Nanobody design against inclusion body clearance protein iml2

The target is inclusion body clearance protein iml2 from Pseudocercospora, possibly a single domain of it: MMSLAEDLTPRYFQNRTLSDLDAHAKIKHAVYQIDYAQKCFAAGDFTSCKGACEEIVSLPEEGRSKAIRAKAYMLLARAEVEGVWWQRSSNAQHALECWDLVIERDSSAHSRFPIDQALKYRIEAEKMYKEAQRAGVDIAAACAERSRFFQATSSQGLKNKTSATLL

The starting nanobody, numbered sequentially along its chain: QVQLVESGGGLVQPGGRLRLSCAASGFTSSIKYMQWYRQSPGTERELVAAILIKSGISDYGDSVKGRFTISRDNAKTTVYLEMNSLKPEDTATYYCSAYAKRETYWGRGTQVTVSS

Structure prediction before any mutation:
Amino acid sequence: MMSLAEDLTPRYFQNRTLSDLDAHAKIKHAVYQIDYAQKCFAAGDFTSCKGACEEIVSLPEEGRSKAIRAKAYMLLARAEVEGVWWQRSSNAQHALECWDLVIERDSSAHSRFPIDQALKYRIEAEKMYKEAQRAGVDIAAACAERSRFFQATSSQGLKNKTSATLL
Amino acid sequence: QVQLVESGGGLVQPGGRLRLSCAASGFTSSIKYMQWYRQSPGTERELVAAILIKSGISDYGDSVKGRFTISRDNAKTTVYLEMNSLKPEDTATYYCSAYAKRETYWGRGTQVTVSS
């Protein structure tokens, strides 16, 4: 585990935007940011975690950054970080796509990410996707119950008013 | 003609054992991983187990950990699911899937029924 990205990243940020950095510097920045995001999550600072992850996924894809993006999307799929179920579902799906690309490239390039761990993370990302989808189903069911009750009550009131207008 | 053919399903009593097989054929690209899913009527498909074909590294869904084991043959064309300590809630259609060259392929499924 190298901390070289941490030594370079602060100096570059003071004088340049992220879009100005070369590909090597962008990868080092992403490494620093995912580590920061994970620490924020562990500390319960979900606002800072979310911000760091959103920055990571907003950057153009660079070389071997798929695993870092996948990890950021997985944090963004956590209910503690993202309260909106369809956003969690979308983030988990992006994580799944990234992990599949990490696994795919193992046979065509000399991958630096442990492919055995990529499978474990992919399984967890699929679990997050299912959990977000389940939350959406529960919310939709609750909304449908309220709508049926409201419509039934409103229809009963309208019938009474219609009957009262007989001349 | 890519094919995934599941076999080994059947009726078994609670506490029983079954071994499912999934034979892969017709793939022109290397299969990266294979999975077992299950689905009961009225529910979504649930991940049961997954295995990296090259390394043999595997993992499991929470509901089956410690009871089920996924493995592959030496030729890496067939995966197995050893199911032990079966419960009525394991009753489902079990599907095999394979991931190769950015595509996921599905078998037709095999029925497992756990009932006394």
């Amino acid at each position: 585990m190298m901390s070289l990205a941490e030594d370079l990243t602060p100096r570059y940020f003071q004088n340049r935007t992220l879009s100005d950095l070369d590909a090597h510097a962008k990868i080092k920045h992403a490494v620093y940011q995912i580590d920061y995001a994970q620490k924020c999550f562990a500390a319960g600072d979900f606002t800072s975690c979310k911000g760091a992850c959103e920055e990571i996924v907003s950057l153009p894809e660079e070389g071997r950054s798929k695993a870092i993006r996948a990890k950021a999307y997985m944090l963004l799929a956590r209910a503690e970080v993202e309260g909106v179920w369809w956003q969690r579902s979308s983030n988990a799906q992006h994580a799944l796509e990234c992990w599949d690309l990490v696994i795919e490239r193992d046979s065509s390039a000399h991958s630096r990410f442990p492919i055995d761990q990529a499978l474990k993370y992919r399984i967890e990302a699929e679990k997050m996707y299912k959990e977000a989808q389940r939350a959406g189903v529960d919310i939709a069911a609750a909304c449908a119950e309220r709508s049926r009750f409201f419509q039934a009550t409103s229809s009963q009131g309208l019938k009474n008013k219609t009957s009262a207008t007989l001349l | 003609q890519v094919q995934l053919v599941e076999s080994g399903g059947g009726l078994v009593q609670p506490g029983g054992r079954l071994r499912l097989s999934c034979a892969a054929s017709g793939f022109t690209s290397s299969i990266k991983y294979m999975q077992w899913y299950r689905q009961s009527p009225g529910t979504e498909r649930e991940l049961v187990a997954a295995i990296l074909i090259k390394s043999g590294i595997s993992d499991y869904g929470d509901s089956v950990k410690g009871r089920f084991t996924i493995s592959r043959d030496n030729a890496k064309t067939t995966v197995y699911l050893e199911m032990n300590s079966l419960k009525p809630e394991d009753t489902a259609t079990y599907y095999c899937s394979a991931y190769a060259k950015r595509e996921t392929y599905w078998g037709r499924g095999t029925q497992v029924t756990v009932s006394s």

All structures and binding changes described here are computed predictions, not laboratory measurements.

1. The starting nanobody is the first reference, and this design applies Ile57Arg + Tyr99Arg to it. Ile57, in CDR2, rests against target Asp116, and Tyr99, in CDR3, against target Asp100. The predicted effect is negative, and the reference stands. No reliable binding pose emerges. Arginine might seem a natural partner for aspartate, but charge matching may not make up for lost packing.

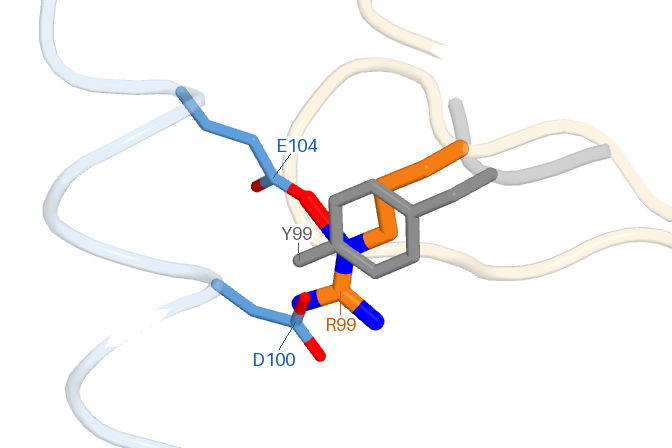
Tyr99Arg near target Asp100 and Glu104, with the old side chain in gray, the new one in orange and target residues in blue. Each close-up shows one of several predicted models, with close polar atoms joined by dashes; the text follows the consensus of the predictions, so the two can differ.

2. Next comes Tyr33Arg + Ala50Leu. Tyr33, in CDR1, hydrogen-bonds to target Asp100 and Arg122 and lies against Ile103 and Arg122, while Ala50, in CDR2, touches target Leu119. Computed binding goes down sharply, so neither change is kept. The placement of the nanobody becomes uncertain. Arginine could be repelled by Arg122, and the larger leucine could crowd Leu119.

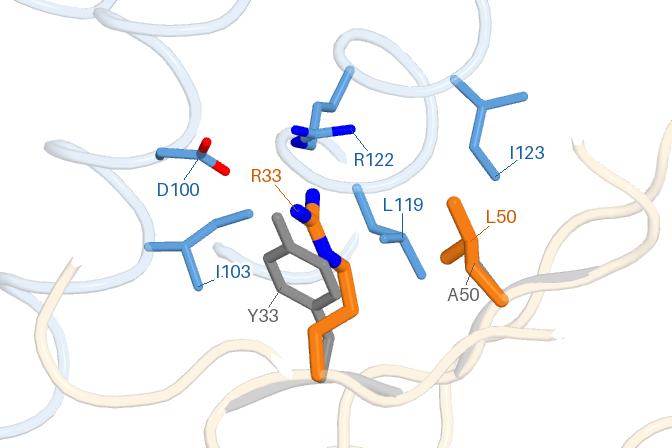
Tyr33Arg + Ala50Leu laid onto the reference pose, with target Asp100, Ile103, Leu119, Arg122 and Ile123.

3. Ile57Pro + Asp59Phe alters CDR2, where Ile57 contacts target Asp116 and Asp59 contacts target Ile123. The pair is predicted to be beneficial, and this design becomes the reference. Pro57 still meets Asp116, while Phe59 spreads across Asp116, Leu119, Lys120 and Ile123. Binder Tyr33 gains contact with Leu119 as Ala50 loses it, and binder Leu52 reaches Asp116. An aromatic ring plausibly covers this partly hydrophobic helix face better than a carboxylate does, though proline may also contribute.

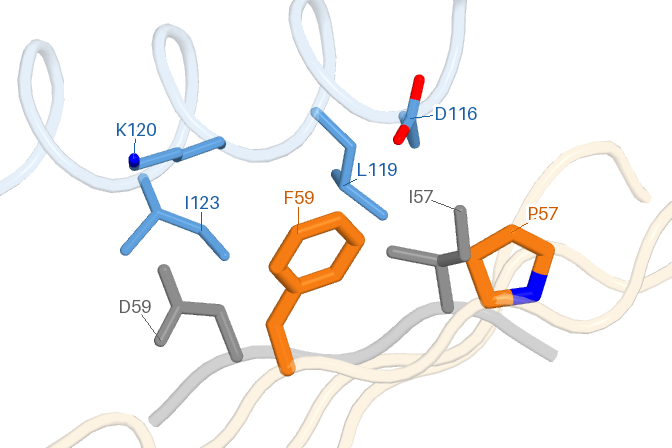
Ile57Pro + Asp59Phe beside target Asp116, Leu119, Lys120 and Ile123.

4. In Tyr33Glu + Lys101Val, the tyrosine being replaced bridges target Asp100 and Arg122 and leans on Ile103 and Leu119. Lys101, in CDR3, only grazes target Glu104. Predicted affinity is much lower, and the reference is unchanged. With no dependable pose to inspect, the likelier cause is the loss of the well-connected tyrosine: glutamate lacks its ring and would bring negative charge near Asp100.

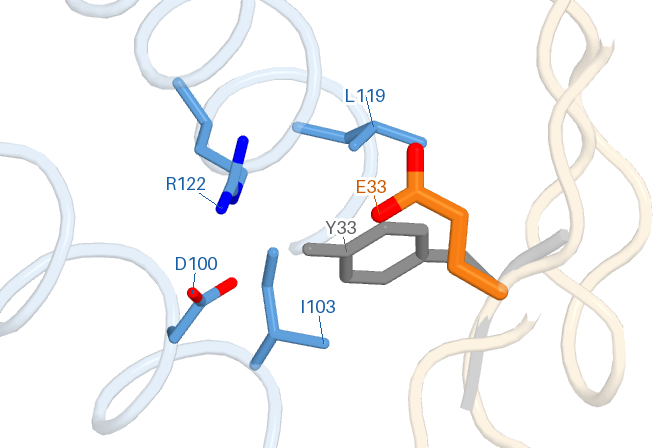
Tyr33Glu laid onto the reference pose, among target Asp100, Ile103, Leu119 and Arg122.

5. Lys32Thr + Leu52Ala shortens two side chains. Lys32, in CDR1, lies along target Ile103 and Glu104 and forms a salt bridge with Asp106. Leu52, in CDR2, sits against target Ile115, Asp116 and Leu119. This is expected to hurt badly and is not carried forward. The complex is no longer placed with confidence, perhaps because threonine forfeits the salt bridge and alanine leaves a hydrophobic gap.

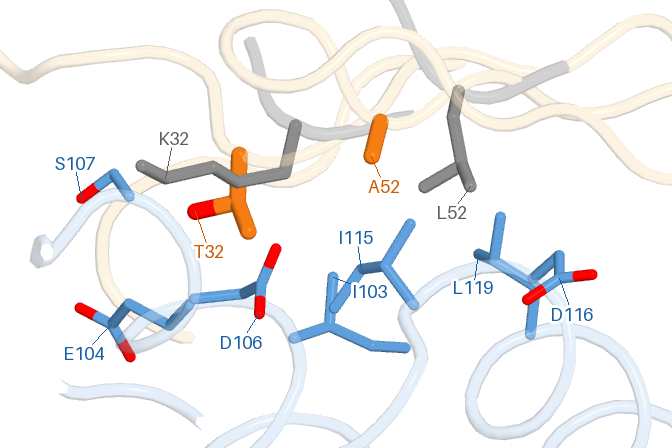
Lys32Thr + Leu52Ala with target Ile103, Glu104, Asp106, Ile115, Asp116 and Leu119.

6. The changes here are Ser55His + Tyr105His. Ser55, in CDR2, just brushes target Ile115, and Tyr105, in CDR3, has no consistent contact with the target. Computed binding goes up, and both histidines enter the reference. Neither touches the target steadily, although binder Tyr99 gains a hydrogen bond to target Glu104. The effect may be indirect, through loop positioning, and the contacts do not show which change matters.

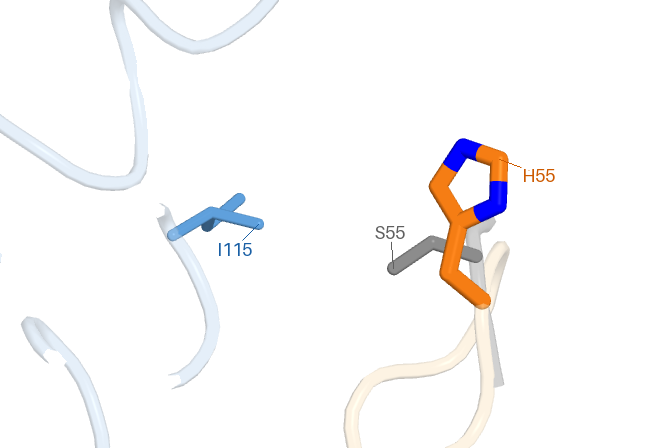
Ser55His near target Ile115.

7. Tyr33Arg + Tyr99Leu replaces two tyrosines that share target Asp100. Tyr33 also engages target Ile103, Leu119 and Arg122, and Tyr99 has its hydrogen bond to Glu104. The predicted effect is strongly negative, so the reference stays. No convincing pose is found. Leucine cannot supply a side-chain hydrogen bond, and arginine probably cannot reproduce the combination of ring and hydroxyl at position 33.

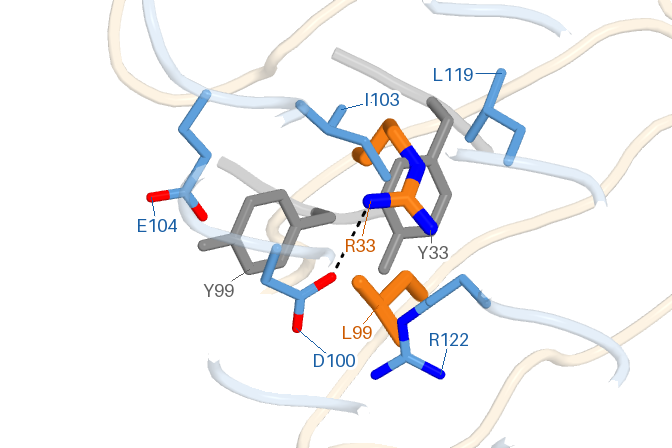
Tyr33Arg + Tyr99Leu with target Asp100, Ile103, Glu104, Leu119 and Arg122.

8. This design carries Lys32Ile + Lys101Arg. In the current reference, Lys32 rests on target Ile103 and Glu104, and Lys101 has only a glancing contact with Glu104. Predicted affinity is lower, and both lysines are retained. Ile32 makes only faint contact with target Ile103 and Ser107, while Arg101 remains marginal at Glu104. A short, branched side chain at position 32 may lack the reach and charge that suit this acidic area, but the arginine could also carry a cost.

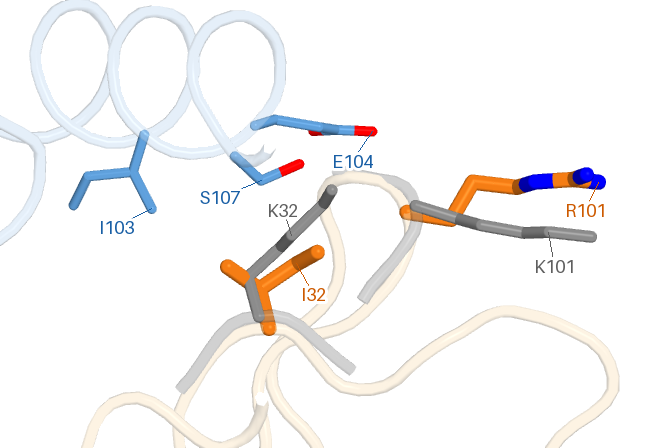
Lys32Ile + Lys101Arg near target Ile103, Glu104 and Ser107.

9. Phe59Asp + Lys101Arg restores the original residue at position 59, where phenylalanine covers target Asp116, Leu119, Lys120 and Ile123. Lys101 sits at the fringe of target Glu104. The combination is predicted to be deleterious and is dropped. Asp59 forms a salt bridge with Lys120 and still touches Ile123, while Arg101 only skims Glu104. On the binder, Tyr33 loses target Leu119 and Leu52 loses Asp116, whereas Ala50 regains Leu119 and His55 meets Ile115. This largely undoes the contact shifts of design 3, suggesting that broad packing is worth more than the salt bridge. However, designs 8 and 9 share Lys101Arg, which could contribute to both declines.

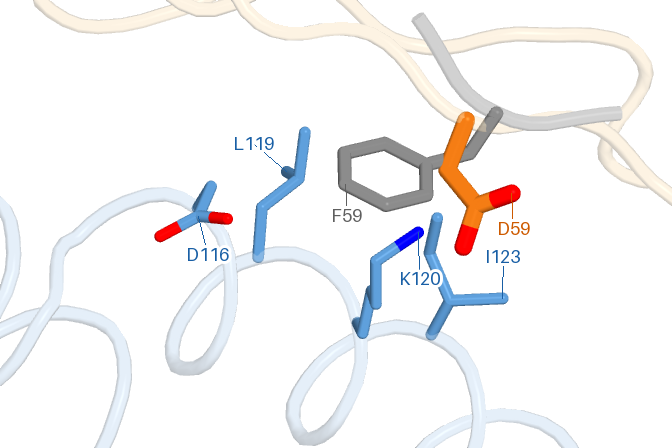
Phe59Asp beside target Asp116, Leu119, Lys120 and Ile123.

10. Phe59Ile + Tyr99Leu exchanges two aromatic residues for aliphatic ones. Phe59 spans the target patch from Asp116 to Ile123, and Tyr99 contacts target Asp100 and Glu104. Computed binding drops steeply, leaving the reference in place. The pose is too uncertain to read. Since even aspartate at position 59 allows a defined pose, the loss of Tyr99 is a reasonable suspect, though poor fit of the branched isoleucine is also possible.

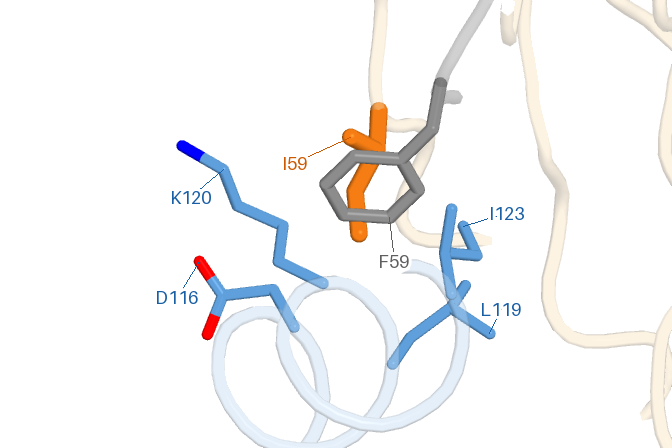
Phe59Ile beside target Asp116, Leu119, Lys120 and Ile123.

11. Tyr33Ser + Leu52Tyr acts on either side of target Leu119, which both residues touch. Tyr33 also hydrogen-bonds to target Asp100 and Arg122, and Leu52 contacts Ile115 and Asp116. These changes are expected to hurt considerably, and neither is adopted. No trustworthy arrangement results. Serine keeps a hydroxyl but is probably too short to bridge the same partners, while tyrosine may be too bulky for the leucine's place.

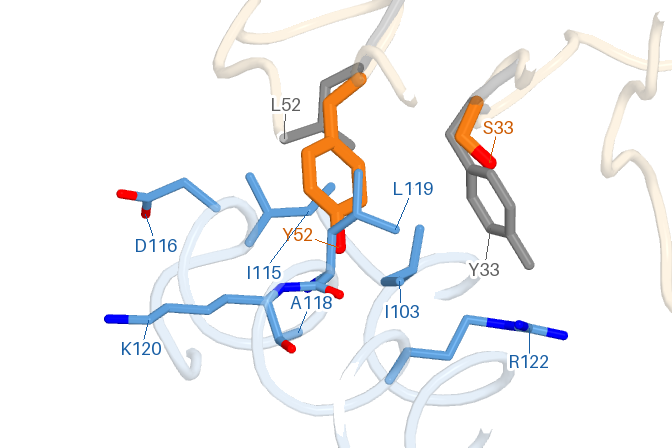
Tyr33Ser + Leu52Tyr laid onto the reference pose, with target Ile103, Ile115, Asp116, Leu119 and Arg122.

12. Pro57Ala is a single change to a CDR2 residue that lies against target Asp116. Predicted affinity is higher, making this the new reference. Ala57 itself hardly reaches Asp116, but binder His55 now settles against target Ile115 and Asp116. A smaller, less constrained residue at position 57 may let the loop bring its neighbor closer to the helix.

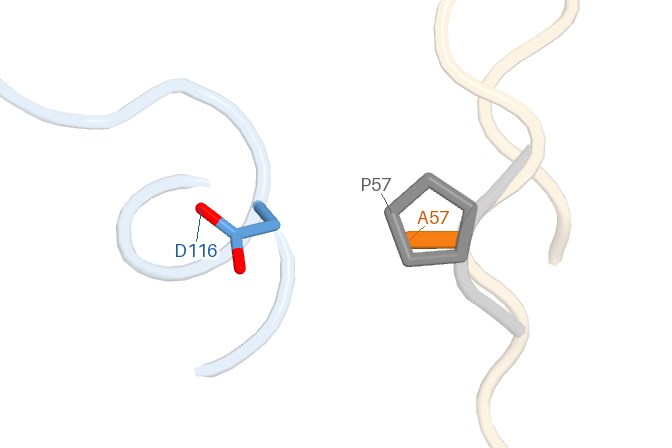
Pro57Ala next to target Asp116.

13. Ser58Arg changes the adjacent CDR2 position, where serine makes no lasting contact with the target. The change is predicted to be roughly neutral, and the reference keeps its serine. Arg58 finds no steady partner either, probably because this position faces away from the interface.

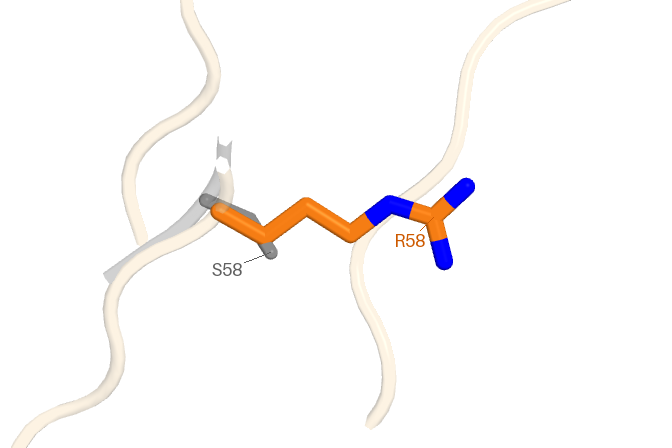
Ser58Arg, with no target residue close enough to be drawn.

14. Leu52Tyr + Phe59Arg replaces two residues that both lie on target Asp116 and Leu119. Leu52 also touches target Ile115, and Phe59 touches Lys120 and Ile123. Predicted affinity is far lower, so the reference holds. The nanobody has no well-defined placement. Tyrosine may again crowd position 52, and arginine would put positive charge beside Lys120 while giving up the ring's hydrophobic cover.

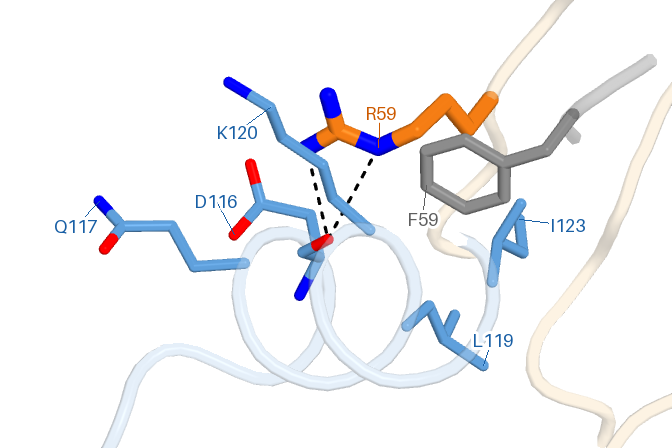
Phe59Arg with target Asp116, Gln117, Leu119, Lys120 and Ile123.

15. Lys32Tyr + Tyr33Arg moves the aromatic ring one place along CDR1. Lys32 contacts target Ile103 and Glu104, and Tyr33 links target Asp100 to Arg122 while touching Ile103 and Leu119. The predicted effect is large and negative, and the changes are discarded. The pose is unresolved, as in every design that removes Tyr33. A tyrosine next door apparently cannot stand in for it.

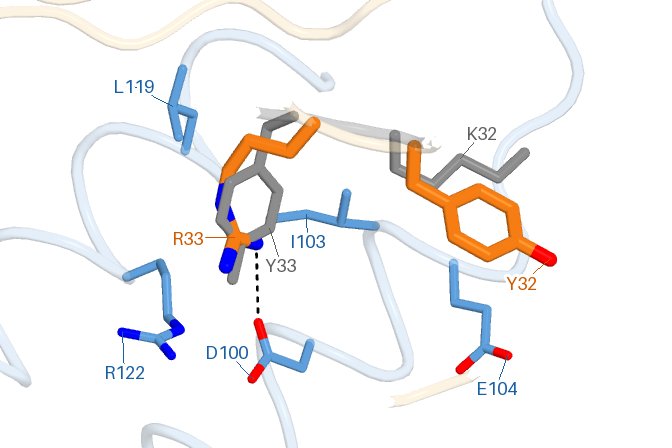
Lys32Tyr + Tyr33Arg among target Asp100, Ile103, Glu104, Leu119 and Arg122.

The best design overall is design 12, which differs from the start by Ser55His + Ile57Ala + Asp59Phe + Tyr105His. Its predicted binding is far better than that of the starting nanobody, and its interface is modelled with confidence.

Its sequence is: QVQLVESGGGLVQPGGRLRLSCAASGFTSSIKYMQWYRQSPGTERELVAAILIKHGASFYGDSVKGRFTISRDNAKTTVYLEMNSLKPEDTATYYCSAYAKRETHWGRGTQVTVSS

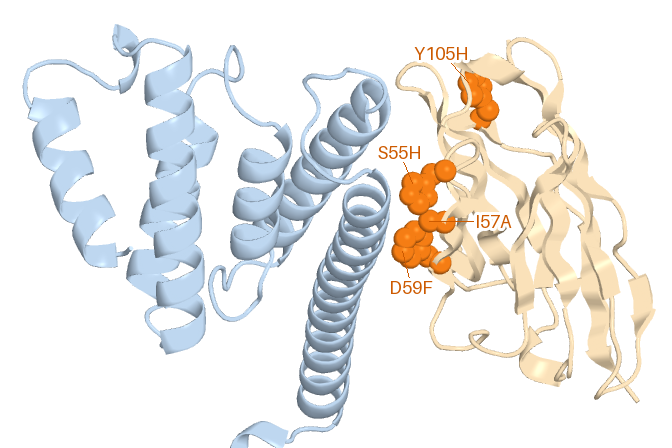
The final complex, with the target in pale blue, the binder in pale orange and side chains that differ from the start as orange spheres.

The predictions favor a binder that covers the hydrophobic helical surface of target Ile103, Ile115, Leu119 and Ile123 while hydrogen-bonding to the charged residues around it. On the binder, this means tyrosine at position 33 to bridge target Asp100 and Arg122, tyrosine at 99 for Asp100 and Glu104, a medium hydrophobic side chain such as leucine at 52, and phenylalanine at 59. A long, positive lysine appears to suit position 32. None of these positions was changed alone, so their individual importance is inferred. The one isolated gain is alanine over proline at 57, which seems to help His55 reach the target.

Other binder contacts in the final model remain untested. Tyr37 hydrogen-bonds to target Glu126, Glu44 pairs with Arg134, the Arg45 backbone hydrogen-bonds to Lys130, Leu47 rests on Ile123, and Arg102 lies against Leu101 and Glu104.

The predictions argue against replacing either interface tyrosine, making position 52 much smaller or larger, or trading aromatic packing for a hoped-for charge pair. Adding charge away from the target, as at position 58, brings no predicted gain.